Client: The target is a helix-hairpin-helix domain-containing protein from Dyadobacter.

Target sequence: MEDLKIIEGIGPKIEELLNREGIHTIEQLADTSIIRLAAVLKKAGPRFQIQNPTSWPKQALLAKEQKWDELDQLKKLIISGKES

Starting antibody Fv, numbered sequentially along each chain: VH: QVQLVESGGGVVRPGRSLRLSCAASGFTLSQYDLNWVRQAPGKGLEWVAYILNDGVVIYYRDSVKGRFTISRDDSKNTLYLQMNSLRTEDTAVYYCARGWFYYYGGGFYFNPNAVWGLGTTVTVSS VL: DIVMTQSPLSLSVTPGEPASISCRSSQSLQFSDGGSALDWYLQKPGHSPQLLIYLGSNRASGVPDRFSGSGSGTEYTLKISRVEAEDVGVYYCMQRFTNLYTFGQGTKLEIK

Modelled complex:
């Protein structure tokens, strides 16, 4: 699956950044460490450094395993943490 | 002063359970990711489990998956490790350690300031 | 899992002499920006581990400048320019390139 935008927090610009770094698929994202994702965002500049990639590999793992209900629940937790 | 202190270790028979606690002082635990690392007698360090500051993103080493549960109670500034179905190979000193990330103002930052606890001993023997 | 292999597993050093410890990984730990997901720890006898070097070459706070880290790809080195008595202990490399963190087996440093 090559649509990274199914991940909460990944829009078109972030997808482009990840694609340039060789991360094209949900499976690849699931195997990508948080520290590597942080390095990608840092390299892209200050406006991207404030992004929080820490849930992206776990979301990708749930999507890879087709655990859609668990993914939806995780997304709700992420959104409510941002809103509080 | 910044400190982590583990407790809950002891001597138990195989198949039993223990719950380890790691109390933080001098800093707000909810701003950090956290780890459990263990060291068997006379052996090297072995990472056990990781929990992010959200309490939801969790990773385990394969040998403890399904038996151990990492959790955090940020209102008590405390990290936990619930260890079920203990085996003799789980015998070790268990350390908690502050992770590598720091959360501030909705942002996420690298934290180079390592903090390790003093360790608590778990012995699993018949 | 990424396997971390340290060499030597022990060494005995005369005070004031240099020491070098290597760490090899089963796959590259290097990010696209040139940084490396490789840390070094020292565990002194009877103590918990302490961070020496993070992300390949950065010294942690309070670590003397006689300690340096270098390397790239799959090969990394911790150097101590002049070993002191307080440097005795076991040195570990650790990778953070994946979310399943792994340590090397350790290198014991002793004073002759």
């Amino acid at each position: 699956m090559e649509d990274l935008k199914i991940i909460e927090g990944i829009g078109p610009k972030i997808e482009e950044l990840l694609n340039r770094e060789g991360i094209h698929t949900i499976e690849q994202l699931a195997d990508t460490s948080i520290i590597r994702l942080a390095a990608v965002l840092k390299k892209a500049g200050p406006r991207f450094q404030i992004q929080n990639p820490t849930s992206w590999p776990k979301q990708a793992l749930l999507a890879k395993e087709q655990k859609w209900d668990e993914l939806d629940q995780l997304k709700k937790l992420i959104i409510s943490g941002k809103e509080s | 002063q910044v400190q982590l202190v583990e407790s809950g270790g002891g001597v138990v028979r195989p198949g039993r359970s223990l719950r380890l606690s790691c109390a933080a002082s001098g800093f707000t635990l909810s701003q950090y990711d956290l780890n459990w690392v263990r060291q068997a007698p006379g052996k090297g360090l072995e990472w056990v489990a990781y929990i992010l500051n959200d309490g939801v993103v969790i990773y385990y080493r394969d040998s403890v998956k399904g038996r151990f549960t990492i959790s955090r109670d940020d209102s008590k500034n405390t990290l936990y490790l619930q260890m079920n179905s203990l085996r003799t190979e789980d015998t070790a000193v268990y350390y908690c350690a502050r992770g590598w990330f720091y959360y501030y103002g909705g942002g996420f930052y690298f934290n180079p300031n390592a903090v390790w606890g003093l360790g608590t001993t778990v012995t699993v023997s018949s | 899992d990424i396997v971390m292999t340290q060499s030597p597993l022990s060494l005995s050093v005369t005070p004031g002499e240099p020491a070098s410890i290597s760490c090899r990984s089963s796959q590259s730990l290097q990010f696209s920006d040139g940084g490396s997901a490789l840390d070094w720890y020292l565990q002194k006898p009877g103590h918990s581990p302490q961070l020496l070097i993070y992300l390949g070459s950065n010294r942690a706070s309070g670590v003397p400048d006689r300690f340096s880290g270098s390397g790239s790809g799959t090969e990394y080195t911790l150097k101590i320019s002049r070993v002191e008595a307080e440097d005795v202990g076991v040195y570990y490399c650790m990778q953070r390139f994946t979310n399943l963190y792994t340590f090397g087996q350790g290198t014991k440093l002793e004073i002759k």

Consultant: All structures and binding effects here are predicted by computation, not measured.

Client: Does light-chain p.Arg96Gln with p.Asn99Pro tend to improve or spoil binding?

Consultant: It spoils predicted binding badly, leaving no reliable pose. Light-chain Arg96 only grazes target Ser33 and Ile35, but Asn99 rests on Ser33 and hydrogen-bonds to the Ile34 backbone. Proline cannot donate a hydrogen bond, though either replacement could be responsible.

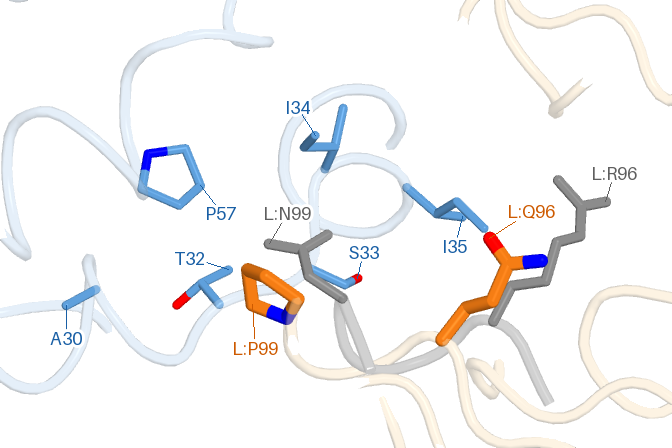
Light-chain p.Arg96Gln and p.Asn99Pro near target Ser33, Ile34 and Ile35, with old side chains gray, new ones orange and target residues blue. Dashes in these pictures mark polar contacts in a single prediction; the text goes by what most predictions agree on, which may be fewer bonds.

Client: Does heavy-chain p.Leu52Arg with light-chain p.Asn99Arg give the target a stronger partner than the reference, our best design so far?

Consultant: No, a far weaker one is predicted, without a dependable pose. Heavy-chain Leu52 lies against target Thr54, and light-chain Asn99 bonds to the target backbone. Long, charged arginines may fit poorly at either spot.

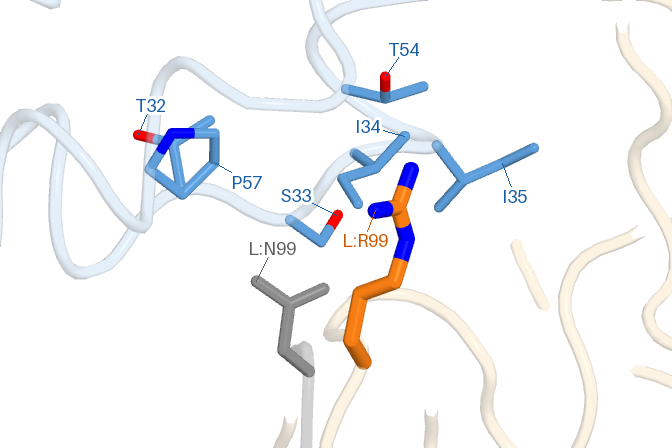
Light-chain p.Asn99Arg, overlaid on the reference pose, near target Ser33 and Ile34.

Client: After heavy-chain p.Tyr103Leu and light-chain p.Phe31Lys, does the binder attach better?

Consultant: No, it is predicted to attach less well, and its placement is uncertain. Heavy-chain Tyr103 only skims target Asn52 and Thr54, whereas light-chain Phe31 covers target Ile35, Arg36 and Ala39. Arg36 might repel lysine, but the two effects are not separated.

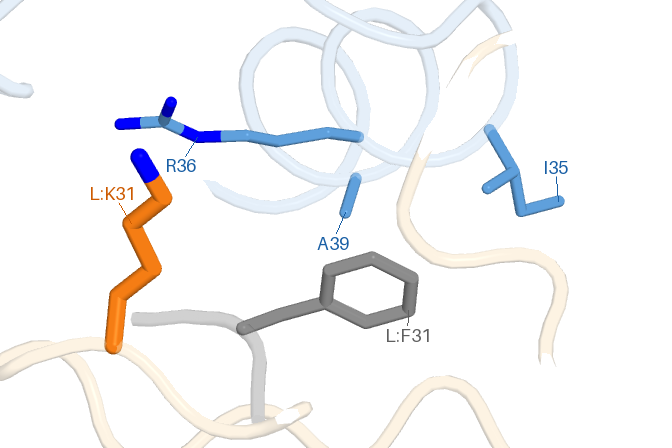
Light-chain p.Phe31Lys, overlaid on the reference pose, near target Ile35, Arg36 and Ala39.

Client: Does heavy-chain p.Phe108Ile with light-chain p.Asn99Gln make the association less stable?

Consultant: No, modelled stability is about the same. Light-chain Gln99, another amide, keeps the bond to the target Ile34 backbone. Heavy-chain Ile108 loses the ring's broad packing, including target Ala38 and Pro53. A new backbone hydrogen bond from heavy-chain Ile58 to target Lys58 may compensate.

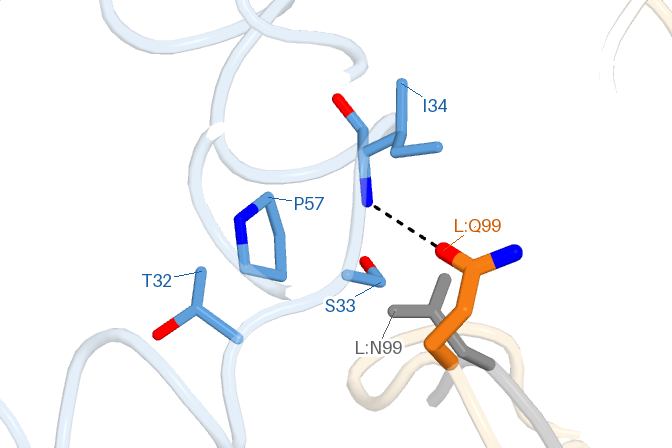
Light-chain p.Asn99Gln near target Ser33, Ile34 and Pro57.

Client: Is light-chain p.Arg96Ser with p.Asn99Asp harmful or helpful to the complex?

Consultant: Very harmful in the prediction, with no convincing pose. Aspartate resembles light-chain Asn99 in shape, but is charged and lacks the side-chain donor that may hold the target Ile34 backbone. Serine's share is unknown.

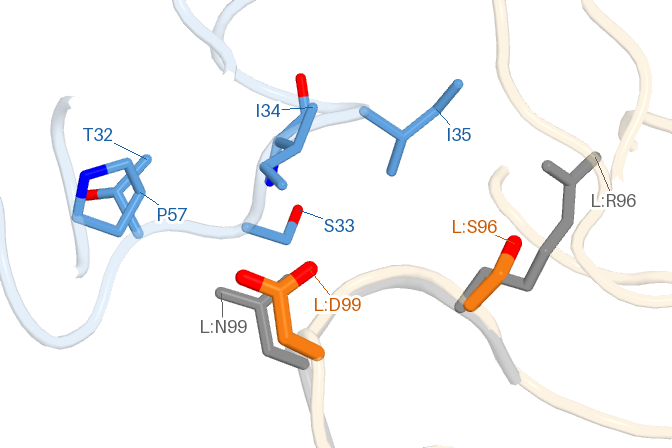
Light-chain p.Arg96Ser and p.Asn99Asp, overlaid on the reference pose, near target Ser33, Ile34 and Ile35.

Client: Does heavy-chain p.Tyr59Ile with light-chain p.Ser32Lys improve or spoil binding?

Consultant: It spoils predicted binding, and the pose is unresolved. Heavy-chain Tyr59 brushes target Pro57 and Lys58, while light-chain Ser32 hydrogen-bonds to target Glu21. Lysine complements that charge but may be too long; losing the tyrosine could also matter.

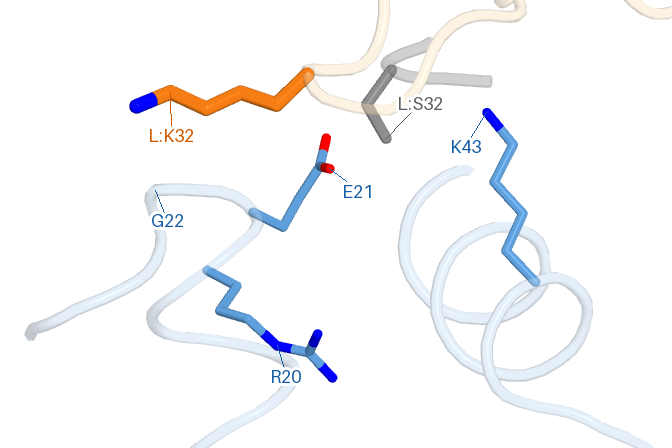
Light-chain p.Ser32Lys near target Arg20, Glu21 and Lys43.

Client: Could you check whether light-chain p.Arg96Gln alone makes a stronger partner?

Consultant: Yes, a stronger one is predicted, and it becomes the reference. Where arginine hardly engages, light-chain Gln96 packs against target Ile35, and its backbone hydrogen-bonds to target Ser33. Heavy-chain Tyr50 and Trp100 gain packing on target Ile34 and Ile35, respectively. A shorter, neutral residue probably suits this hydrophobic patch, which points to proline as the problem in the earlier pairing.

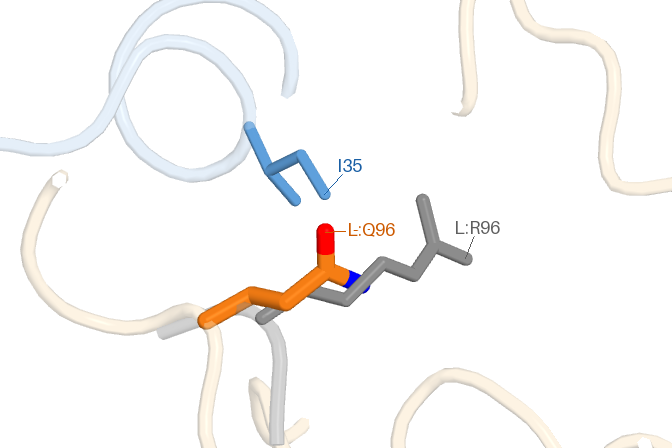
Light-chain p.Arg96Gln beside target Ile35.

Client: After heavy-chain p.Gly106Asn, does the binder attach better than before?

Consultant: Yes, predicted attachment improves, and the replacement is kept. Glycine has no steady contact, and asparagine only brushes target Asn52 and Gly81. Light-chain Asn99 gains a hydrogen bond to the target Ala30 backbone, while some packing on target Ser33, Ile34 and Ile35 disappears. These contacts do not clearly explain the gain.

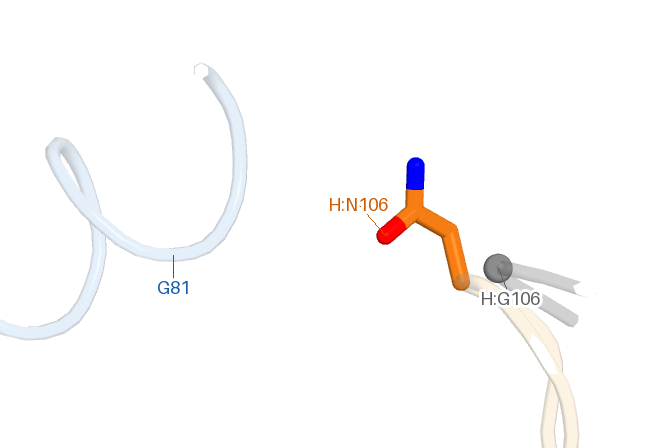
Heavy-chain p.Gly106Asn near target Gly81.

Client: Does heavy-chain p.Val57Ile with light-chain p.Phe31Leu destabilize the association?

Consultant: No, the modelled association becomes more stable, and both carry forward. Heavy-chain Ile57 keeps target Lys58 but loses Ser55; light-chain Leu31 keeps target Arg36 and Ala39 but loses Ile35 here. Light-chain Ser32 now reaches target Ala39 and Val40, and light-chain Asp33 also meets Ala39. Smaller leucine may let that loop settle closer, though neither replacement is isolated.

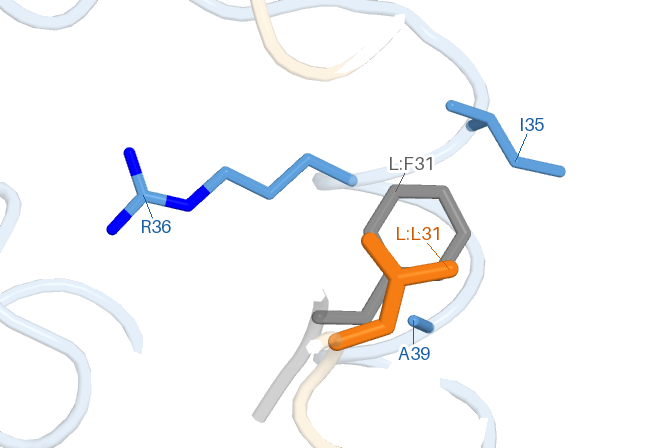
Light-chain p.Phe31Leu near target Ile35, Arg36 and Ala39.

Client: Is heavy-chain p.Val56Ile with p.Tyr103Phe harmful or helpful?

Consultant: Helpful, by prediction, and this becomes the reference. Heavy-chain Val56 grazes target Lys58, whereas the larger Ile56 packs against target Leu77. Either ring at heavy-chain 103 rests on target Thr54, and light-chain Leu55 loses target Ile35. The added hydrophobic contact is a plausible cause, but credit belongs to the pair.

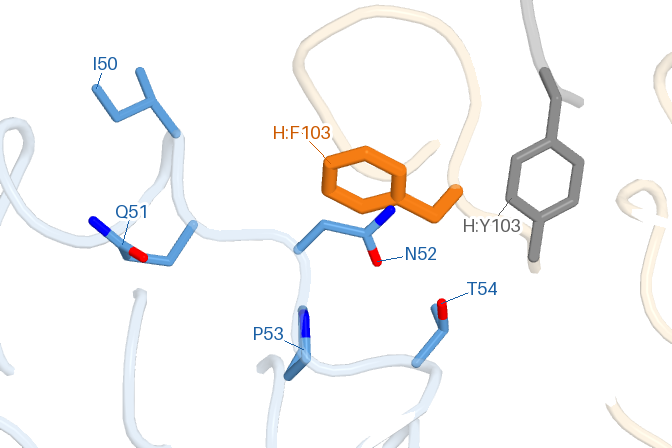
Heavy-chain p.Tyr103Phe near target Asn52 and Thr54, with the old binder overlaid on the new pose.

Client: Does heavy-chain p.Asn53Tyr tend to improve or spoil binding?

Consultant: It seems to do neither in the prediction, so the reference stays. Asparagine makes no lasting contact, and tyrosine scarcely reaches target Asn52, so its bulk apparently adds little.

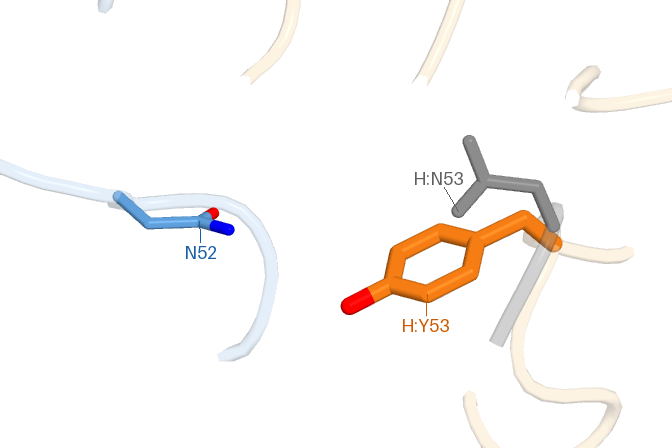
Heavy-chain p.Asn53Tyr near target Asn52.

Client: Does heavy-chain p.Phe103Tyr with light-chain p.Ala37Ile give the target a stronger partner?

Consultant: No, an equivalent one is predicted, and neither is kept. Heavy-chain Tyr103 adds target Asn52 to Thr54, light-chain Ile37 newly meets target Ile35 and Arg36, and light-chain Ser32 bonds to target Lys43. However, light-chain residues 31 to 33 lose packing on target Ile35, Val40 and Ala39, perhaps cancelling the gains.

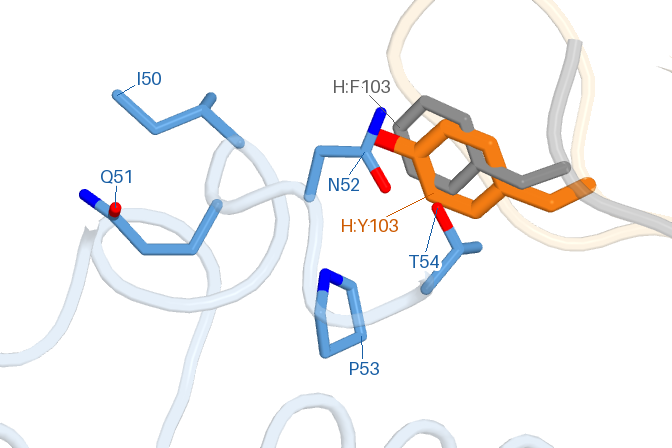
Heavy-chain p.Phe103Tyr near target Asn52, Pro53 and Thr54.

Client: After heavy-chain p.Phe110Ile, does the binder attach better?

Consultant: No, it is expected to attach less well. Isoleucine packs against target Ile35, where the reference's phenylalanine has no steady contact, so contacts do not explain this. The ring might support the antibody's own loop.

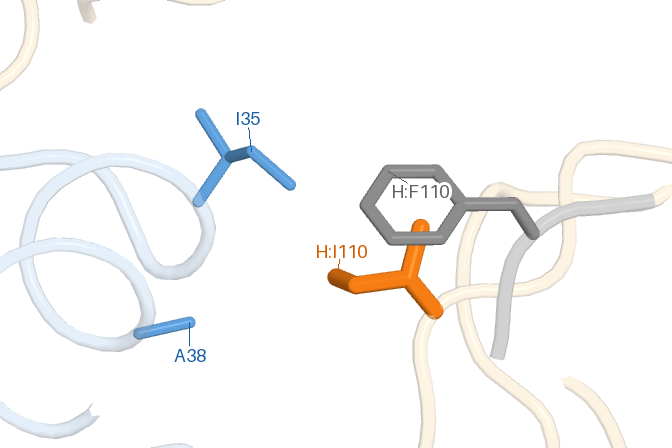
Heavy-chain p.Phe110Ile near target Ile35 and Ala38.

Client: Does heavy-chain p.Phe108Leu make the association less stable?

Consultant: No, computed stability is similar, and phenylalanine stays. Leucine keeps target Pro53 and Thr54 but loses Ala38, and light-chain Asp33 loses its salt bridge to target Lys42. A smaller hydrophobic residue apparently suffices.

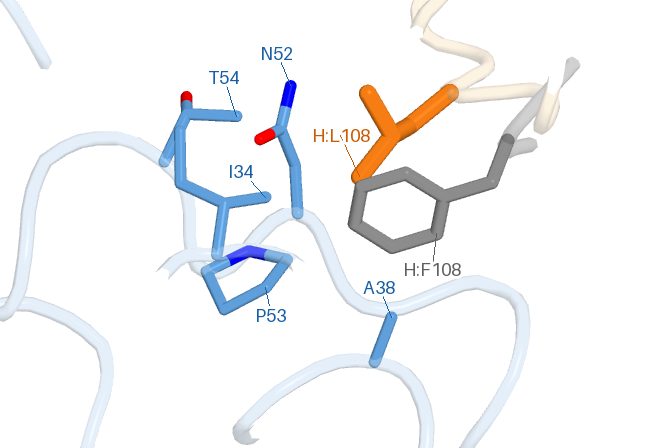
Heavy-chain p.Phe108Leu near target Ala38, Pro53 and Thr54.

Client: Is heavy-chain p.Ile57Val with light-chain p.Asn99Pro harmful or helpful?

Consultant: Very harmful as modelled, with no trustworthy pose. In the reference, heavy-chain Ile57 touches target Ser55, Lys58 and Leu74, and light-chain Asn99 bonds to the backbones of target Ala30 and Asp31. Valine is tolerated in earlier references, so the likelier cause is proline, which restricts the loop and lacks a backbone NH.

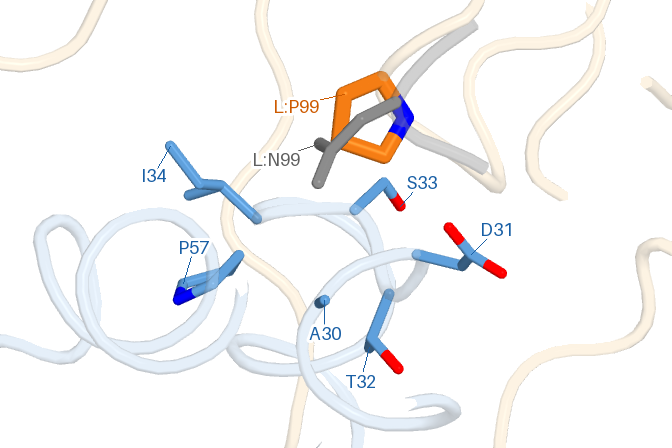
Light-chain p.Asn99Pro, overlaid on the reference pose, near target Ala30 and Asp31.

Client: Does light-chain p.Thr98Glu improve or spoil binding?

Consultant: It severely spoils predicted binding, and no clear pose emerges. Threonine only lightly touches target Asp31 and Ser33, but glutamate would bring another negative charge near Asp31, so repulsion is plausible.

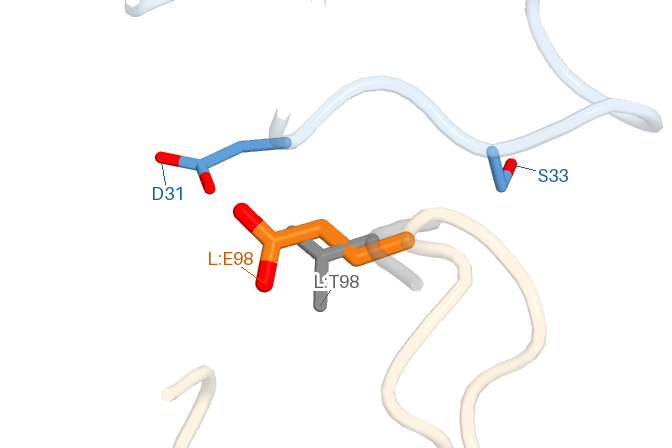
Light-chain p.Thr98Glu, overlaid on the reference pose, near target Asp31 and Ser33.

Client: Does heavy-chain p.Leu52Val make a stronger partner than the reference?

Consultant: No, an equivalent one by prediction, so leucine stays. Both hydrophobic residues rest against target Thr54. Heavy-chain Tyr59 gains contacts with target Thr54 and Pro57, and light-chain Ser32 bonds to the target Ala39 backbone, without evident benefit.

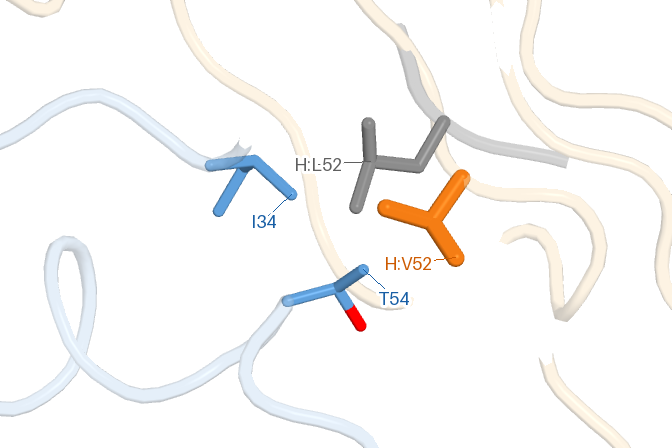
Heavy-chain p.Leu52Val near target Ile34 and Thr54.

Client: Which design is best overall?

Consultant: The one combining heavy-chain p.Val56Ile, p.Val57Ile, p.Tyr103Phe and p.Gly106Asn with light-chain p.Phe31Leu and p.Arg96Gln. It is predicted to bind far better than the start, with a confidently modelled interface.

Final sequence: VH: QVQLVESGGGVVRPGRSLRLSCAASGFTLSQYDLNWVRQAPGKGLEWVAYILNDGIIIYYRDSVKGRFTISRDDSKNTLYLQMNSLRTEDTAVYYCARGWFYFYGNGFYFNPNAVWGLGTTVTVSS VL: DIVMTQSPLSLSVTPGEPASISCRSSQSLQLSDGGSALDWYLQKPGHSPQLLIYLGSNRASGVPDRFSGSGSGTEYTLKISRVEAEDVGVYYCMQQFTNLYTFGQGTKLEIK

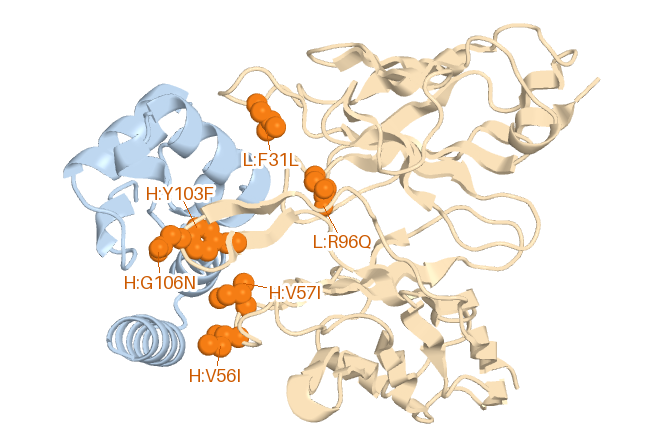
The final complex, with the target pale blue, the binder pale orange and side chains differing from the start as orange spheres.

Client: What does this target want from a binder?

Consultant: In the light chain, the predictions favor neutral hydrogen-bonding partners along target Ala30 to Ile35: Gln96, the Phe97 backbone and an amide at 99. Light-chain Leu31 covers target Ile35, Arg36 and Ala39, while small, polar Ser32 and acidic Asp33 meet target Glu21 and Lys42, respectively.

In the heavy chain, they favor hydrophobic side chains: Phe101 on target Ile34 and Ile35, positions 52, 103 and 108 around target Thr54, and isoleucines at 56 and 57 toward target Leu77 and Leu74. Heavy-chain Asn106 and Phe110 are preferred despite little direct contact.

They disfavor light-chain Glu98 and, by inference, Pro99. Charged replacements at light-chain 31, 32 and 99 or heavy-chain 52 also look risky, though that evidence comes only from paired replacements.